# A nanobody against a PDZ domain, mutant by mutant

The target is a PDZ domain-containing protein from Clupeocephala, a group of bony fishes, and the sequence used may be only one domain of it. The binding site spans strands, a helical surface and nearby loops, mixing nonpolar and charged side chains.

Target sequence: DRCKLHNVALSGGAPWGFTLRGGLEHGEPLIITKVEEGSKAAAVRLQAGDELVTINEVPLNGYRQEAICLVKGSHKTLTLEVKR

Starting nanobody: DVQLVESGGGLVQPGGSLRLSCAASGFTISIYDMGWFRQAPGKEREFIGAISDGGSFTWYAYSEKGRFTISRDNSKNTLYLQMNSLRPEDTAVYYCAASRDFLASGKNWDYWGQGTLVTVSS

Predicted starting complex, target first:
Amino acid sequence: DRCKLHNVALSGGAPWGFTLRGGLEHGEPLIITKVEEGSKAAAVRLQAGDELVTINEVPLNGYRQEAICLVKGSHKTLTLEVKR
Amino acid sequence: DVQLVESGGGLVQPGGSLRLSCAASGFTISIYDMGWFRQAPGKEREFIGAISDGGSFTWYAYSEKGRFTISRDNSKNTLYLQMNSLRPEDTAVYYCAASRDFLASGKNWDYWGQGTLVTVSS
Repeated sequence: DRCKLHNVALSGGAPWGFTLRGGLEHGEPLIITKVEEGSKAAAVRLQAGDELVTINEVPLNGYRQEAICLVKGSHKTLTLEVKR
Repeated sequence: DVQLVESGGGLVQPGGSLRLSCAASGFTISIYDMGWFRQAPGKEREFIGAISDGGSFTWYAYSEKGRFTISRDNSKNTLYLQMNSLRPEDTAVYYCAASRDFLASGKNWDYWGQGTLVTVSS
């Protein structure tokens, strides 16, 4: 396999400190685009360029709307699986 | 040249309504999340709310729940903010912003307008 899956777990609630772009709404993968310095996302070493594939153990269908719902429903903890 | 230009600000009495517009040029807003912010004198810029690129999903700061409505018209490349039941504490410069990325915070928006002043006073 030419890519590796990475699992990260963020705690403490939103804001998590990362942004996303893409989604199947536009024929694109869901990509982490920014990771804010000093944020919860930075503390677990999430990286810009990571492709988001699983949120809270839910494999994503690729649509941005699903990813938004799952992230916004995460009140205390957020787990992500990304391809790097 | 990318530009966001707010309009529709002005003086309005308490209890009144005002509709702000944000016209984009140099890019199409259809693939951007769009948001509204405001900054009162001596305060930090504060998030009001945002609307997804297709218009199907909106979210608002808790404090503004029920009085403000965000809409967009992608065919006119324009974002709107309808403000009802205005109060003197709504006096601020109102900014629109655009983000290619979603989940953006107030620091991570890609483009910002210059602002339009809203004064709520009798």

Residues are numbered sequentially along each chain, without an antibody numbering scheme. All structures and binding outcomes here are computational predictions, and none has been measured.

The nanobody's CDR2 loop faces the target's helical residues Arg64, Gln65, Ile68 and Lys72, while CDR3 reaches the strands around target Leu20 and Lys34. Every mutation is in the binder. Each mutant is built on and compared with the reference, the best design so far, initially the starting nanobody.

## CDR2 beside the helix

Q: Binder Ser56 hydrogen-bonds to target Gln65. If serine 56 to histidine goes into the binder, is the modelled complex more or less stable?

A: More stable, and this mutant becomes the reference. His56 keeps the hydrogen bond and also rests against Gln65, while binder Ile31 gains contact with target His26. The larger polar side chain probably adds packing without sacrificing the bond.

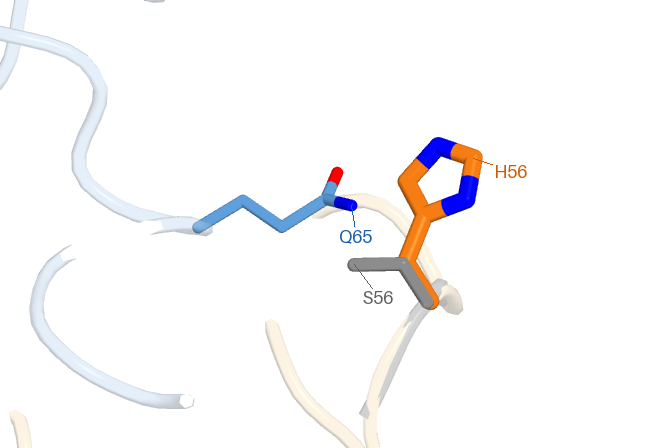
Serine 56 to histidine beside target Gln65, with the old binder laid onto the new pose (old side chain gray, new one orange, target residues blue). Each close-up shows one of several predicted models, with close polar atoms joined by dashes; the discussion ignores those that don't recur across predictions.

## CDR3 along the strands

Q: Binder Ala104 lies against target Phe18, and their backbones share a hydrogen bond. Weaker or stronger in prediction: the binder with alanine 104 to glutamate?

A: Neither, so the reference stays. Glu104 instead touches target Pro15 and Trp16 and hydrogen-bonds to the backbone of Trp16 and Gly17. The new loop contacts seem to offset the lost strand contacts.

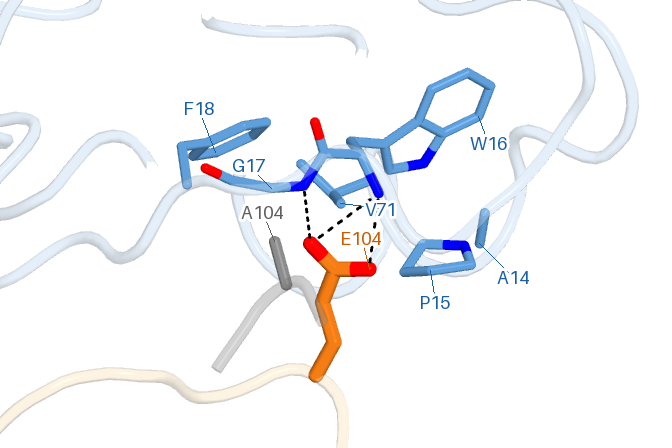
Alanine 104 to glutamate near target Pro15, Trp16, Gly17 and Phe18.

Q: Binder Leu103 only grazes target Phe18 and Thr19. If you try leucine 103 to isoleucine, what outcome for binding do you anticipate?

A: A large predicted decline. The mutant has no reliable bound arrangement. Such light contacts do not explain the loss, though branching nearer the backbone may disturb the loop.

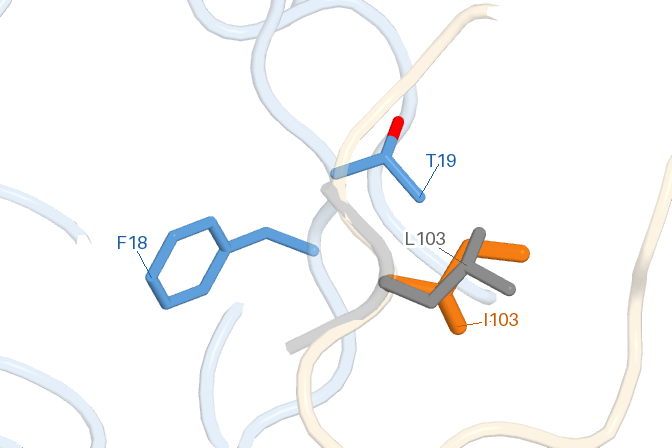
Leucine 103 to isoleucine beside target Phe18 and Thr19.

Q: Binder Phe102 pairs its backbone with target Leu20 and nestles among Leu20, Ile68, Val71 and Lys72. Which tag fits phenylalanine 102 to glycine: better, worse or tie?

A: Worse, by a wide predicted margin. The binder's placement becomes uncertain. Glycine probably empties the space between strand and helix and loosens the loop.

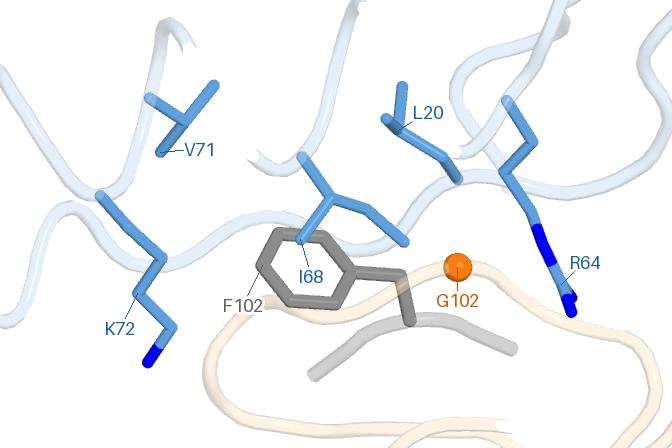
Phenylalanine 102 to glycine among target Leu20, Ile68, Val71 and Lys72.

Q: With binder Phe102 in that same largely nonpolar spot, is the phenylalanine 102 to arginine mutant expected to bind worse than the reference?

A: Yes, far worse. No convincing complex emerges. Arginine supplies bulk, but its charge and flexibility probably suit this spot less than a flat, nonpolar ring does.

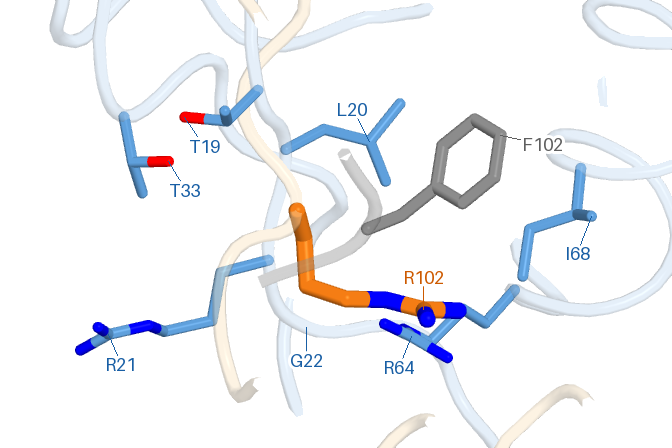
Phenylalanine 102 to arginine, laid onto the earlier pose, near target Leu20, Arg21, Arg64 and Ile68.

## Around target Arg64 and Lys34

Q: Binder Asp33, in CDR1, forms a salt bridge with target Arg64. Does aspartate 33 to serine make the modelled complex more or less stable?

A: Much less stable. The mutant cannot be placed with confidence. Short, neutral serine presumably cannot replace the charge pairing.

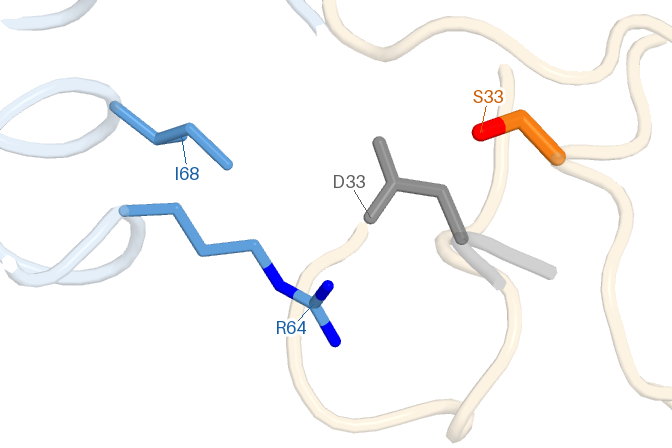
Aspartate 33 to serine near target Arg64 and Ile68.

Q: Binder Asp53 also pairs with target Arg64 and hydrogen-bonds to target His26. Weaker or stronger: the binder with aspartate 53 to glutamine?

A: Weaker, the prediction says. Its new contacts are uncertain. Glutamine can hydrogen-bond, but the missing negative charge likely costs it the grip on Arg64.

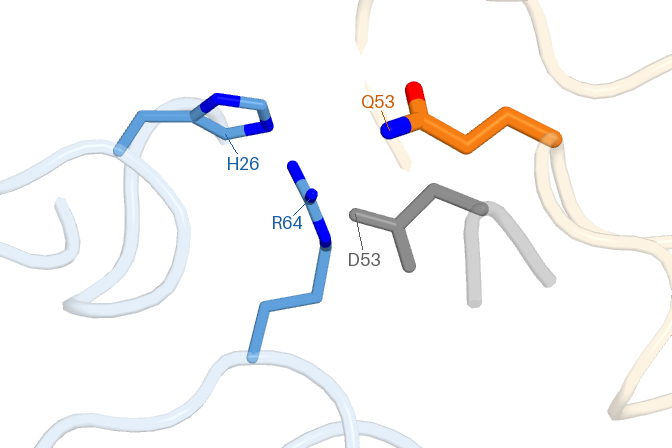
Aspartate 53 to glutamine beside target His26 and Arg64.

Q: Binder Asn108 makes no consistent target contact in the reference. What do you anticipate for binding from asparagine 108 to aspartate?

A: A predicted improvement, so Asp108 joins His56 in the reference. It forms a salt bridge with target Lys34, which apparently outweighs repulsion from nearby target Glu36.

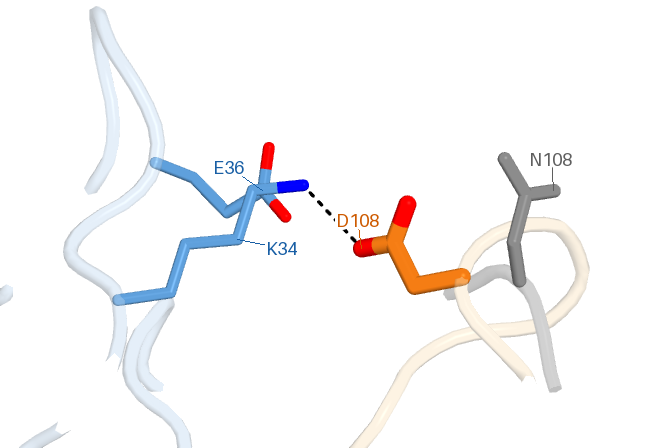
Asparagine 108 to aspartate near target Lys34 and Glu36.

Q: Binder Asp53 still bonds to target His26, and both leans on and pairs with target Arg64. Tag aspartate 53 to serine: better, worse or tie?

A: Worse, with a large computed loss. No dependable pose results. Both neutral replacements fall short, suggesting that the charge matters, and serine may also lack reach.

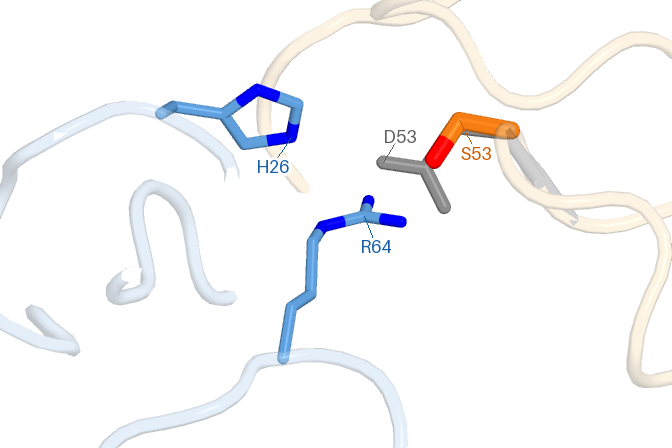
Aspartate 53 to serine, laid onto the earlier pose, beside target His26 and Arg64.

## The helix face and the neighbouring groove

Q: Binder Phe57 rests on target Ile68. Is the phenylalanine 57 to glutamate mutant predicted to bind worse than the reference?

A: Yes, worse. Glu57 touches target Ile68 and Cys69 and forms a salt bridge with Lys72. However, binder Arg100 loses its bridge to target Glu28, and binder Asp101 and Phe102 lose packing against target Thr19 and Lys72, respectively. The new pairing may come at the cost of CDR3's seating.

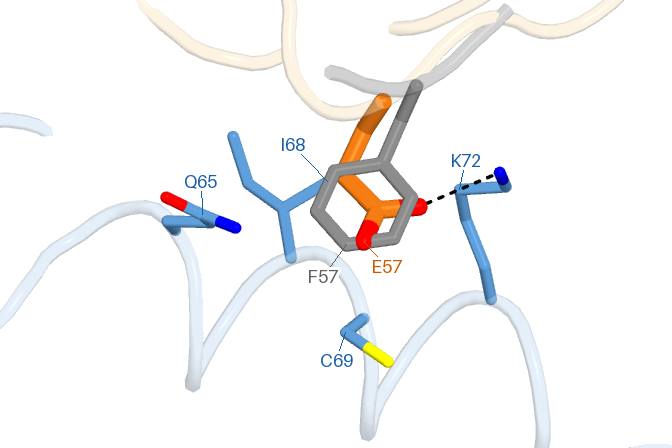
Phenylalanine 57 to glutamate near target Ile68, Cys69 and Lys72.

Q: Binder Ala104 now just brushes target Thr19. With alanine 104 to aspartate, is the computed complex more or less stable?

A: Less stable. Asp104 scarcely reaches target Pro15 and Trp16. Binder Arg100 loses its bridge to target Glu28, and binder Leu103 leaves target Phe18 and Val71. Shorter than glutamate, aspartate may be unable to make the compensating loop hydrogen bonds.

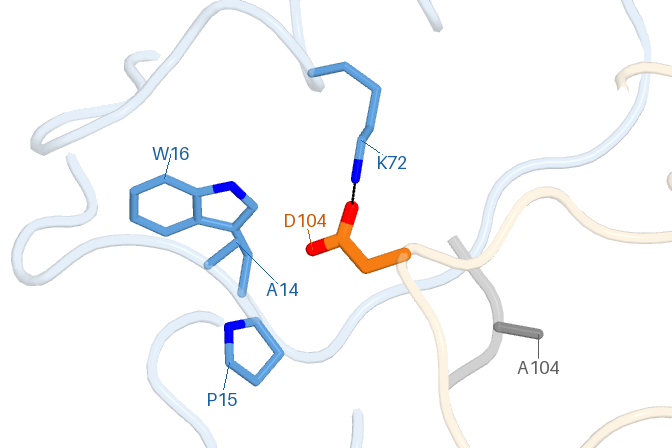
Alanine 104 to aspartate near target Pro15 and Trp16, with the old binder laid onto the new pose.

Q: In this reference, binder Leu103 sits against target Phe18 and Val71. Weaker or stronger: the binder with leucine 103 to aspartate?

A: Far weaker in prediction. The bound geometry is unresolved. A charge probably suits these nonpolar neighbours poorly, and the isoleucine result suggests that shape matters too.

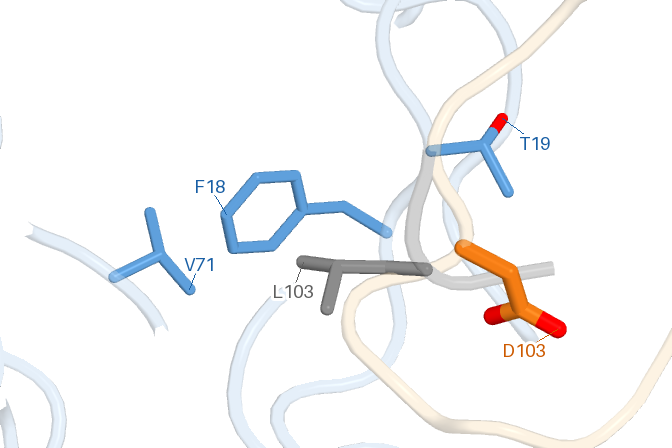
Leucine 103 to aspartate near target Phe18, Thr19 and Val71.

Q: Binder Phe102 retains its backbone bond to target Leu20 and its packing with Leu20, Ile68, Val71 and Lys72. If you try phenylalanine 102 to methionine, what do you anticipate?

A: A steep decline in predicted binding. Met102 keeps the backbone bond and touches target Leu20, Arg64 and Ile68, but no longer Val71 or Lys72. Binder Leu103 gains contact with target Leu20. Nonpolar character alone appears insufficient without the ring's breadth and rigidity.

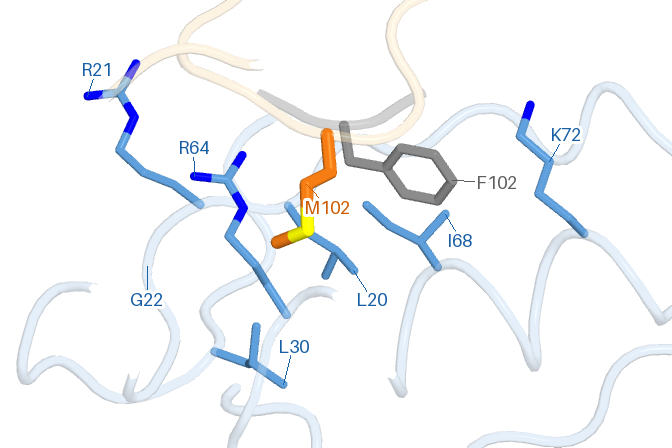
Phenylalanine 102 to methionine among target Leu20, Arg64, Ile68 and Lys72.

## Around target Ile68 and His26

Q: Binder Ser52 lightly contacts target Ile68. Is serine 52 to tryptophan tagged better, worse or tie?

A: Worse, and the predicted drop is large. No trustworthy pose is found. The bulky ring probably has no room against the helix.

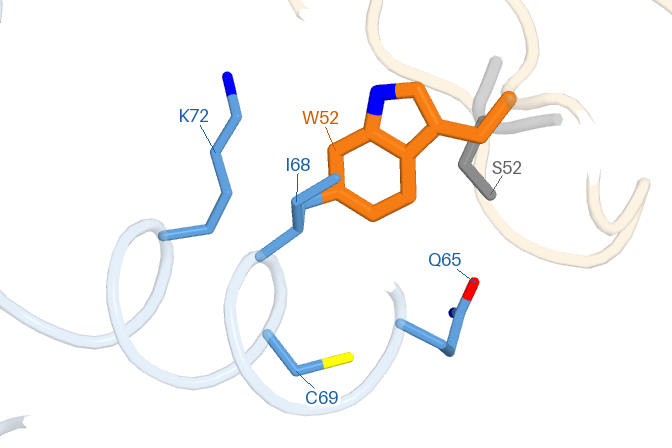
Serine 52 to tryptophan near target Gln65, Ile68, Cys69 and Lys72.

Q: Binder Ile31 lies against target His26. Is the isoleucine 31 to asparagine mutant expected to bind worse than the reference?

A: Yes, much worse. Its position on the target is unclear. A polar amide likely covers the histidine ring less well than isoleucine does.

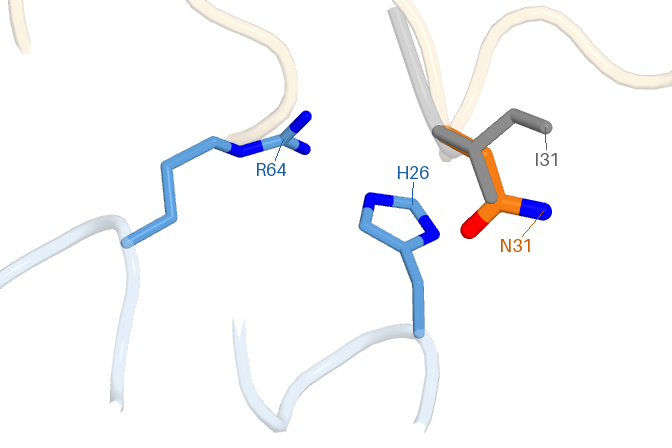
Isoleucine 31 to asparagine near target His26 and Arg64.

Q: Binder Phe57 still contacts target Ile68. If phenylalanine 57 to valine goes in, is the modelled complex more or less stable?

A: Much more stable, and this mutant becomes the reference. Val57 fits against target Ile68 and Cys69, although binder Leu103 loses contact with target Val71. Glutamate also reaches Cys69, so that contact alone cannot explain the gain. A compact, uncharged side chain may simply sit more comfortably on the helix.

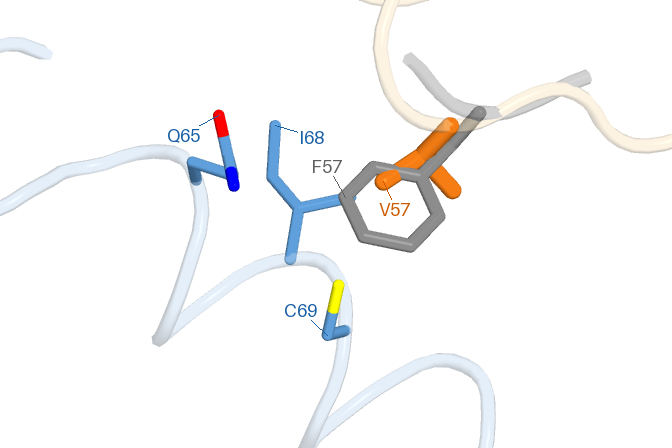
Phenylalanine 57 to valine near target Gln65, Ile68 and Cys69.

## The whole interface

The best design combines serine 56 to histidine, asparagine 108 to aspartate and phenylalanine 57 to valine. Its interface is confidently modelled, and it is predicted to bind far better than the start.

Final nanobody: DVQLVESGGGLVQPGGSLRLSCAASGFTISIYDMGWFRQAPGKEREFIGAISDGGHVTWYAYSEKGRFTISRDNSKNTLYLQMNSLRPEDTAVYYCAASRDFLASGKDWDYWGQGTLVTVSS

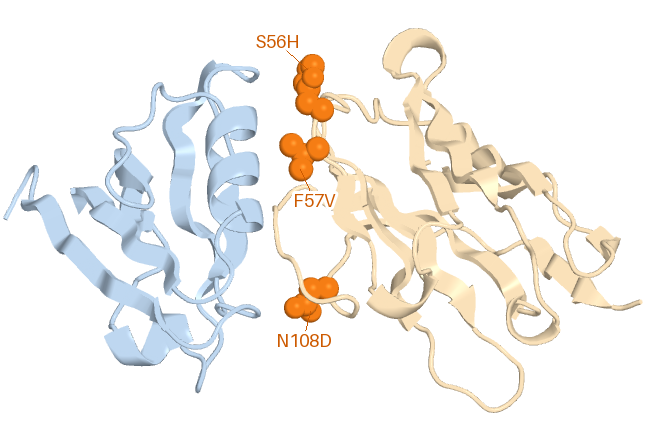
The final complex, with the target pale blue, the binder pale orange and side chains that differ from the start as orange spheres.

The predictions favor a binder with Phe102 between target Leu20 and the helix, and Leu103 against target Phe18. They favor aspartates at binder positions 33 and 53 for target Arg64, and at 108 for target Lys34. Around these, they prefer nonpolar Ile31 on target His26, His56 on target Gln65, and small Ser52 and compact Val57 on target Ile68.

In the binder, they argue against neutralizing 33 or 53, making 31 polar, putting a bulky ring at 52, or placing glutamate at 57 or aspartate at 104. At 102 and 103, they disfavor both the charged and the nonpolar substitutes tried, suggesting that this part of the target selects for shape as well as chemistry.